Reading a nanobody interface one swap at a time

An arginine stands on a helix of our target, offering a long stem to lean on and a charged tip for hydrogen bonds, with hydrophobic and acidic patches nearby. The target is the bifunctional riboflavin kinase/FMN adenylyltransferase from Rikenellaceae, possibly just one domain of it, and the binder is a nanobody. All structures here, and all changes in binding, come from computation, with no measurement to confirm them.

The target: MRVFHGFDALPHFVRPAVTVGSYDGVHLGHRALIGRLIAEARANGGESIVLTFEPHPRITLGKAEGLRLLTTLDEKTALLEELGVDNVIVIPFDRAFSALSGEEFADDYLIGKVGAETLVAGYNHRFGHDRIDCDTLAASGRLRVVKVGPCRVDGEHVSSTVIRRLLDEGKTAEAELLLGYSLQTEK

The starting binder: QVQLVESGGGLVQAGGSLRLSCAASGFTVSSNAMWWYRQAPGKEREWVAAISARNGFTWYADSVKGRFTISRDNAKNTVYLQMNSLKPEDTAVYYCNVRLVSSRGPLEDYWGQGTQVTVSA

Numbering runs sequentially along each chain, without an antibody scheme. Each trial alters the template, our best design so far, and is compared with it. Swapped residues belong to the binder, and the residues they touch belong to the target.

Q: Phe57, in the binder's CDR2 loop, rests against the target's Arg31. If I may ask, does Phe57Ser loosen the binder's hold?

A: Yes, the predicted hold is greatly reduced, and no reliable pose emerges. A ring can lie along an arginine, and serine is probably too small to replace that surface.

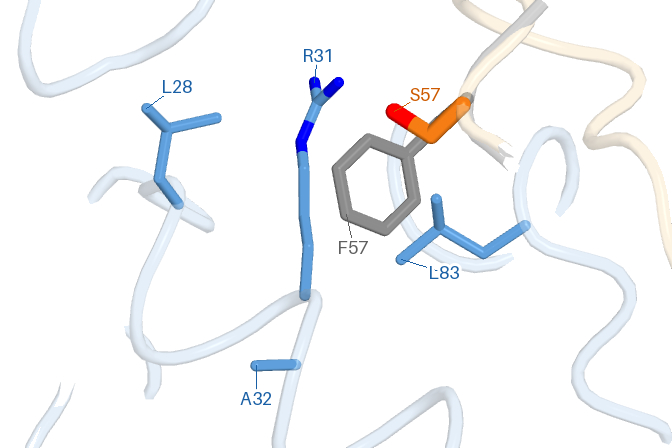
Phe57Ser on the template's pose near Arg31 and Leu83, with the old side chain gray, the new one orange and target residues blue. In every panel, a dashed line is a polar contact in that particular model; some don't hold up in repeat predictions, and the text doesn't count them.

Q: Ser52 in CDR2 touches the target's Leu83, and Asn97 in CDR3 hydrogen-bonds to its Arg42. Is Ser52Asn/Asn97Val an upgrade?

A: No, it is a large predicted downgrade, without a trustworthy pose. Valine's side chain cannot hydrogen-bond, and asparagine may crowd Leu83; either could be responsible.

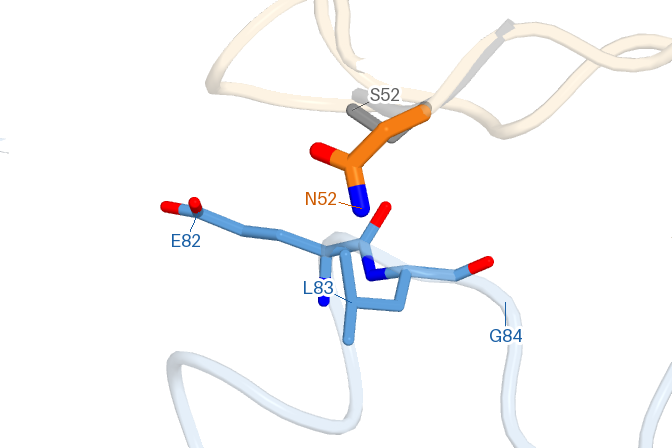
Ser52Asn on the template's pose, beside Glu82, Leu83 and Gly84.

Q: Ala33 in CDR1 grazes the target's Glu82, Leu83 and Gly84. Trp59 in CDR2 covers Gly35 and Leu83 and hydrogen-bonds to Arg31's backbone. Would you estimate that Ala33Leu/Trp59Glu improves, impairs or maintains binding?

A: It likely impairs it severely, and the model finds no convincing placement. Glutamate seems a poor cover for a nonpolar patch, though leucine's bulk may also interfere.

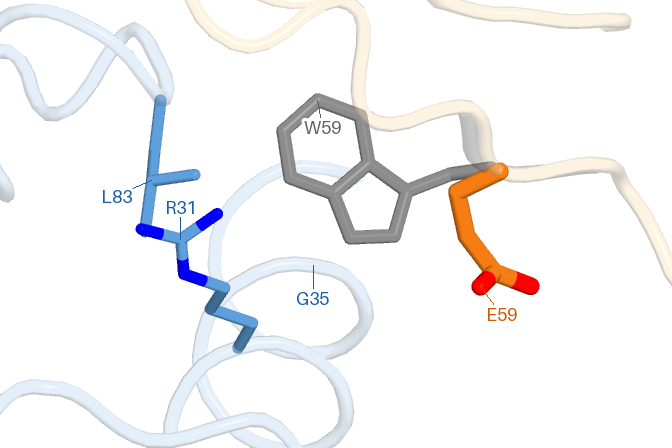
Trp59Glu on the template's pose, beside Arg31, Gly35 and Leu83.

Q: Leu107 in CDR3 lies against the target's Glu47 and Asp86. Would Leu107Arg compromise the hold?

A: Unlikely; the predicted hold stays about the same, and we keep leucine. Arginine forms salt bridges with both acids and a hydrogen bond to Asp86's backbone, but approaches the target's Arg2. Repulsion there may cancel the gain.

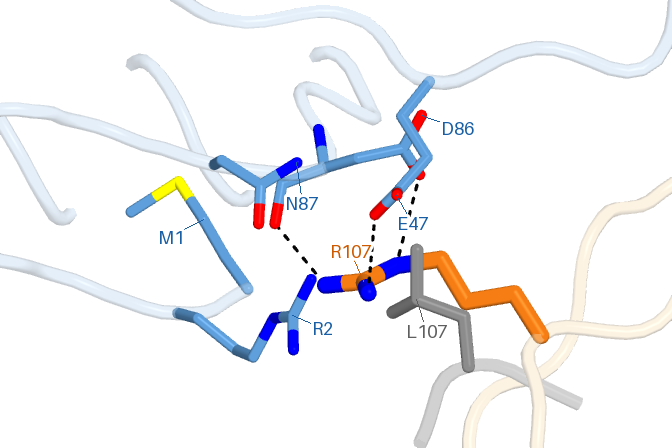
Leu107Arg among Arg2, Glu47 and Asp86.

Q: Ala33 skims the target around Leu83, while Trp35, also in CDR1, presses on its Ile38 and Arg42. Is binding diminished in the Ala33Tyr/Trp35Tyr variant?

A: Yes, predicted binding is greatly diminished, with no dependable pose. Tyrosine may be too big at 33, too small at 35, or both.

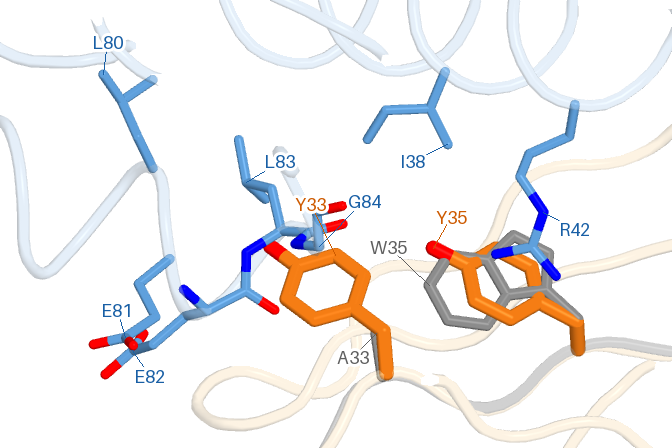
Ala33Tyr/Trp35Tyr on the template's pose, near Ile38, Arg42, Glu82 and Leu83.

Q: In CDR3, Asn97 bonds to the target's Arg42, and Asp109 brushes it. Arg99 leans on Arg42 despite their like charges, hydrogen-bonds to Gly46's backbone and forms a salt bridge with Asp86. Does Asn97Val/Arg99Ala/Asp109Arg weaken binding?

A: Yes, sharply in the prediction, which settles on no pose. The swaps remove polar partners and put a new positive charge near Arg42, but we cannot apportion the damage.

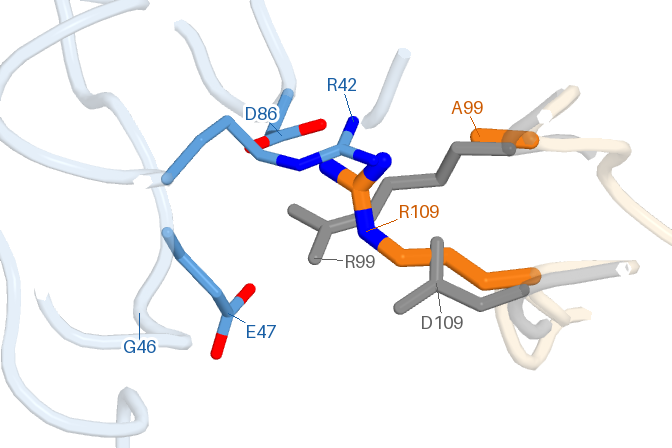
Arg99Ala/Asp109Arg on the template's pose, near Arg42, Gly46 and Asp86.

Q: Asn55 in CDR2 only just reaches the target's Arg31 and Glu82, and Gly105 in CDR3 grazes its Arg2. Might Asn55Arg/Gly105Asn reduce the hold?

A: No, the predicted hold becomes firmer, and this is our new template. Arg55 lies against Leu79 and Glu82, engaging the latter through a salt bridge and a backbone hydrogen bond. Asn105 makes no lasting contact. The new charge pair is a plausible cause, although neither swap is tried alone.

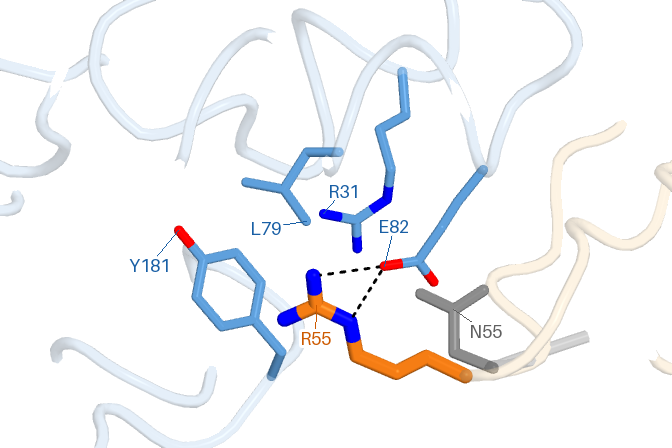
Asn55Arg among Arg31, Leu79, Glu82 and Tyr181.

Q: Ser52 touches the target's Leu83, Asn97 bonds to its Arg42, and Arg54 in CDR2 rests on Glu82 while pairing with Glu81. Is Ser52Asn/Arg54Ala/Asn97Asp an upgrade?

A: No, it is a steep predicted downgrade, and the pose is uncertain. Aspartate might suit Arg42, but any benefit could be outweighed by crowding at 52 or the loss of Arg54's charge.

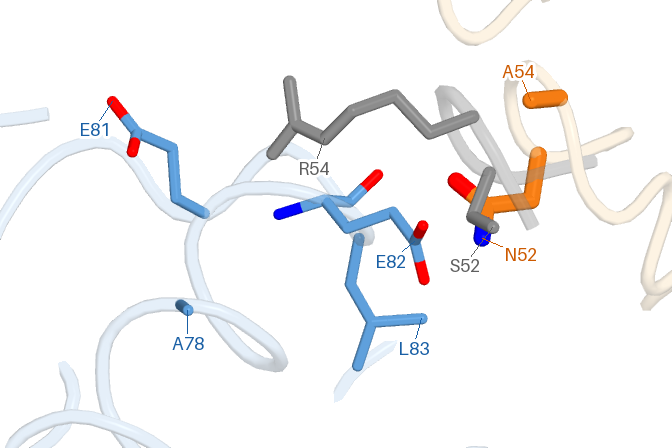
Ser52Asn/Arg54Ala on the template's pose, near Glu81, Glu82 and Leu83.

Q: Take Ser52 alone, still against the target's Leu83. Should Ser52Thr improve, impair or maintain binding?

A: It likely impairs it badly. Threonine keeps the Leu83 contact, but the binder's Arg54 loses its bridge to Glu81, and Phe57 leaves the target's Leu83 and Tyr181. The extra methyl may disturb CDR2 in this particular template.

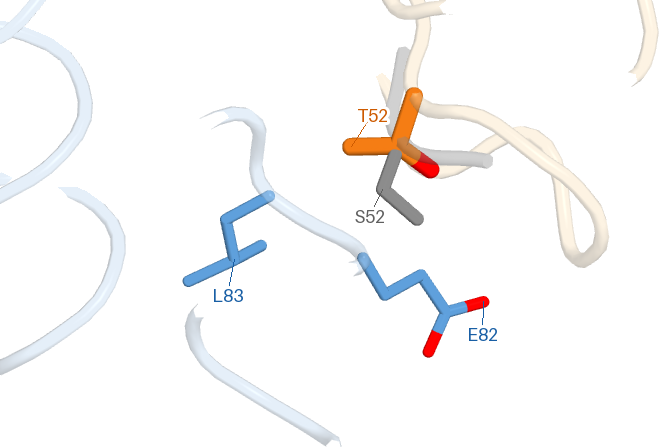
Ser52Thr beside Glu82 and Leu83.

Q: Pro106 in CDR3 has no persistent contact with the target. Would Pro106Glu compromise the hold?

A: Unlikely; the hold is predicted to tighten, and the swap joins the template. Glu106 merely brushes the target's Arg2. Elsewhere, the binder's Tyr37 gains a hydrogen bond to Arg42, Arg99 settles against Asp86 and Val101 meets Met1, while some contacts lapse, including Arg54's bridge to Glu81. Removing proline may let the loop seat better.

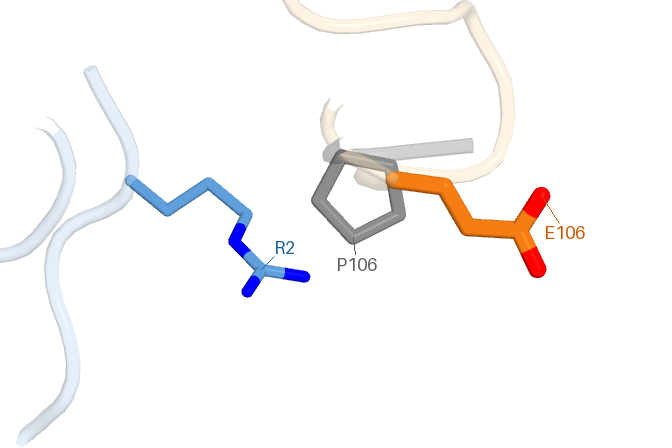
Pro106Glu near Arg2, with the old binder laid onto the new pose.

Q: Phe57 now rests on the target's Arg31 and Leu83, while Arg99 spans its Arg42, Gly46 and Asp86. Is binding diminished in Phe57Met/Arg99His?

A: Yes, heavily in the model, which gives no credible pose. Methionine lacks the flat ring, and histidine is shorter than arginine and mostly uncharged; both losses could matter.

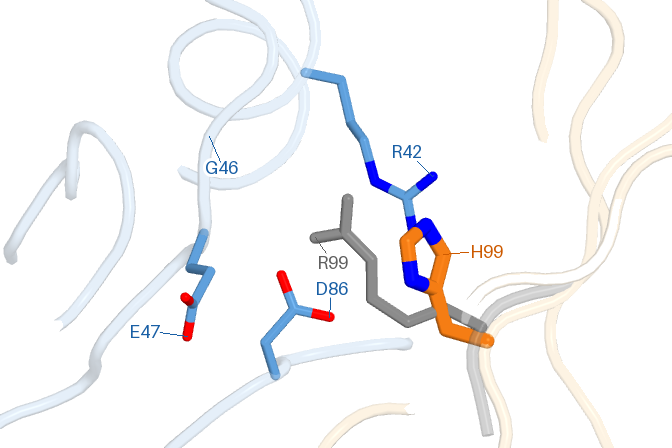
Arg99His on the template's pose, near Arg42, Gly46 and Asp86.

Q: Ser31 in CDR1 and Glu108 in CDR3 make no steady contact, and Ser52 still meets the target's Leu83. Does Ser31Asn/Ser52Thr/Glu108Arg weaken binding?

A: No, it strengthens predicted binding, and all three swaps enter the template. Thr52 stays on Leu83, Asn31 and Arg108 remain unengaged, and the binder's Trp59 gains contact with the target's Ile38. Threonine alone fared badly in an earlier template, so context apparently matters, but the contacts do not explain the reversal.

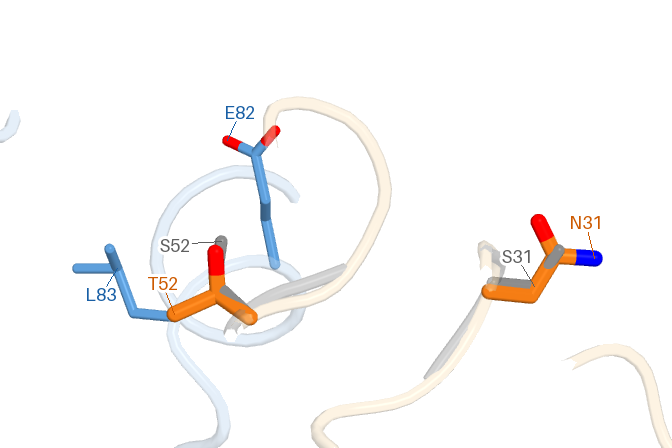
Ser31Asn/Ser52Thr, with the target's Glu82 and Leu83.

Q: Arg99 still leans on the target's Arg42, bonds to Gly46 and pairs with Asp86. May I ask whether Arg99Asn reduces the hold?

A: Yes, the computed hold is much reduced. Asn99 touches Arg42 and hydrogen-bonds to Asp86, but the salt bridge and the Gly46 bond disappear, as does the binder's Arg55 bond to the backbone of the target's Gly180. Reach and charge seem worth more here than relief from repulsion.

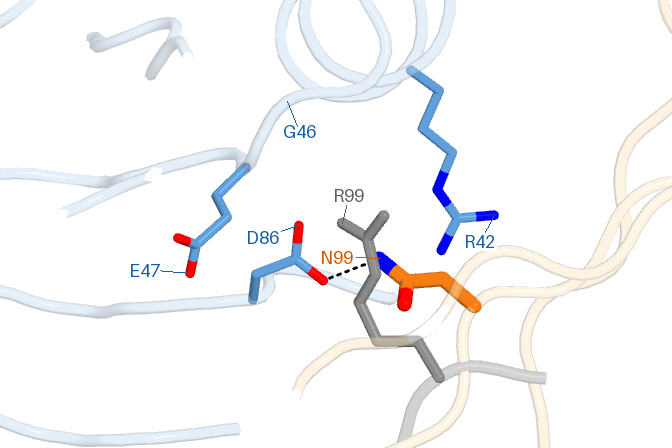
Arg99Asn among Arg42, Gly46 and Asp86.

Q: Ala33 grazes the target's Gly84, Ala53 in CDR2 nestles against Glu82 with a backbone-to-backbone hydrogen bond, and Arg99 bridges to Asp86. Is Ala33Thr/Ala53Arg/Arg99His an upgrade?

A: No, it is a major predicted downgrade, lacking a reliable pose. Histidine probably cannot stand in for Arg99, and enlarging either alanine may crowd the interface.

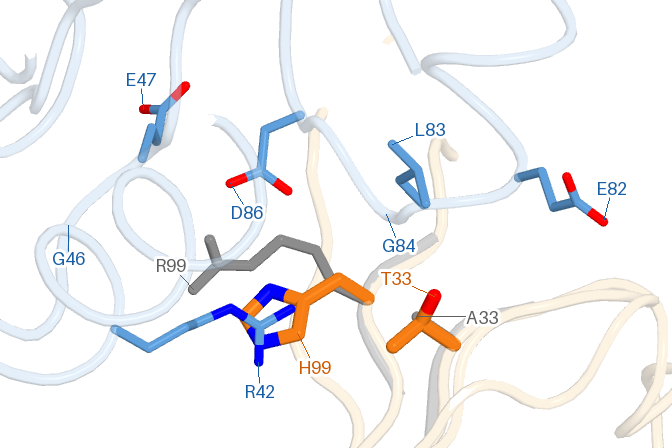
Ala33Thr/Arg99His on the template's pose, near Arg42, Gly84 and Asp86.

Q: Consider Arg99 by itself, with its links to the target's Arg42, Gly46 and Asp86. Do you expect Arg99Ile to improve, impair or maintain binding?

A: It likely impairs it greatly, and no clear pose is found. Isoleucine offers neither charge nor side-chain hydrogen bonds, so hydrophobic bulk appears insufficient.

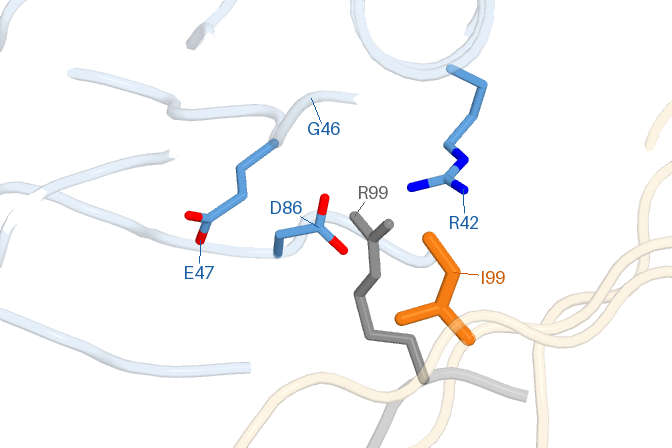
Arg99Ile near Arg42, Gly46 and Asp86.

Q: Arg55, close to the target's like-charged Arg31, now grips Glu82 and bonds to Gly180. Phe57 covers Arg31 and Leu83, and Asn105 lies against Arg2, bonding through its own backbone. Would Arg55Pro/Phe57Thr/Asn105Asp compromise the hold?

A: Yes, the prediction is a far weaker hold. Pro55 loses steady contact and Thr57 only skims its partners, whereas Asp105 preserves the Arg2 contacts. That points toward the CDR2 swaps without separating them.

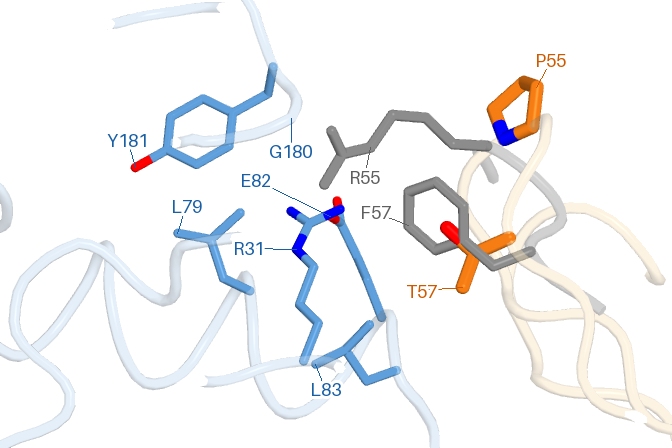
Arg55Pro/Phe57Thr near Arg31, Glu82, Leu83 and Gly180.

Q: Thr52 touches the target's Leu83, and Asn105 holds its Arg2. Is binding diminished when Thr52Ser/Asn105Gly restores the starting residues?

A: Yes, predicted binding falls a long way. Ser52 still meets Leu83, but Gly105 hardly reaches Arg2. Despite some new contacts, the binder's Trp47 leaves Arg42, Arg55 leaves Gly180 and Trp59 leaves Ile38. Glycine may loosen CDR3, or this template may favor threonine.

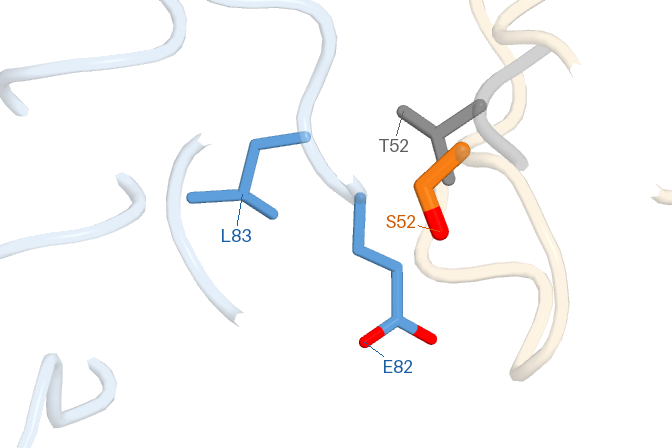
Thr52Ser beside Glu82 and Leu83.

Q: Trp35 still presses on the target's Ile38 and Arg42. Does Trp35Gln weaken binding?

A: Yes, predicted binding is plainly weaker. Gln35 keeps Arg42 but loses Ile38, and the binder's Tyr37 loses its bond to Arg42 as CDR2 contacts shift around Glu82. The broad indole probably spans both helix residues better.

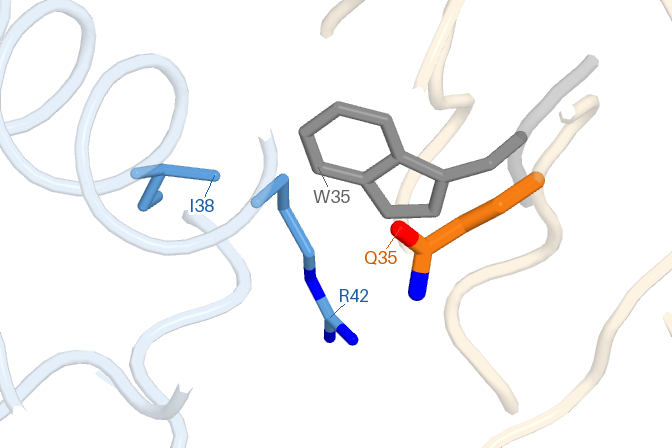
Trp35Gln beside Ile38 and Arg42.

The best design carries Ser31Asn/Ser52Thr/Asn55Arg/Gly105Asn/Pro106Glu/Glu108Arg. Its predicted binding is far better than the starting binder's, and its interface is modelled with confidence.

The final binder: QVQLVESGGGLVQAGGSLRLSCAASGFTVSNNAMWWYRQAPGKEREWVAAITARRGFTWYADSVKGRFTISRDNAKNTVYLQMNSLKPEDTAVYYCNVRLVSSRNELRDYWGQGTQVTVSA

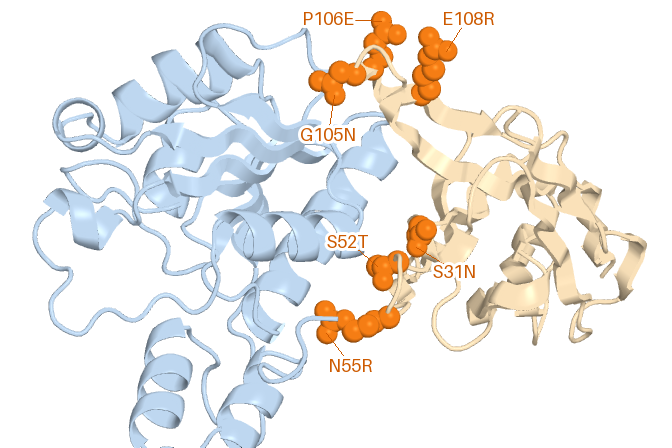
The whole final complex, with the target pale blue, the binder pale orange and side chains changed from the start as orange spheres.

So what does this target want? The predictions favor aromatic cover for its helices: the binder's Trp35 over Ile38 and Arg42, Phe57 over Arg31 and Leu83, and Trp59 over Gly35, Ile38 and Leu83. The target's Arg42 also takes hydrogen bonds from the binder's Tyr37 and Asn97. For the target's acids, they favor long positive side chains, with Arg99 reaching Asp86 and Arg55 reaching Glu82. Single swaps support Trp35, Phe57 and Arg99; the evidence for the others is less direct.

They also favor Glu106 over proline and, in the final setting, Thr52 together with Asn105, while binder position 107 accepts leucine or arginine. They discourage trading the aromatic rings for smaller polar groups, shortening or neutralizing Arg99 and, more tentatively, enlarging the binder's Ala33 or Ala53.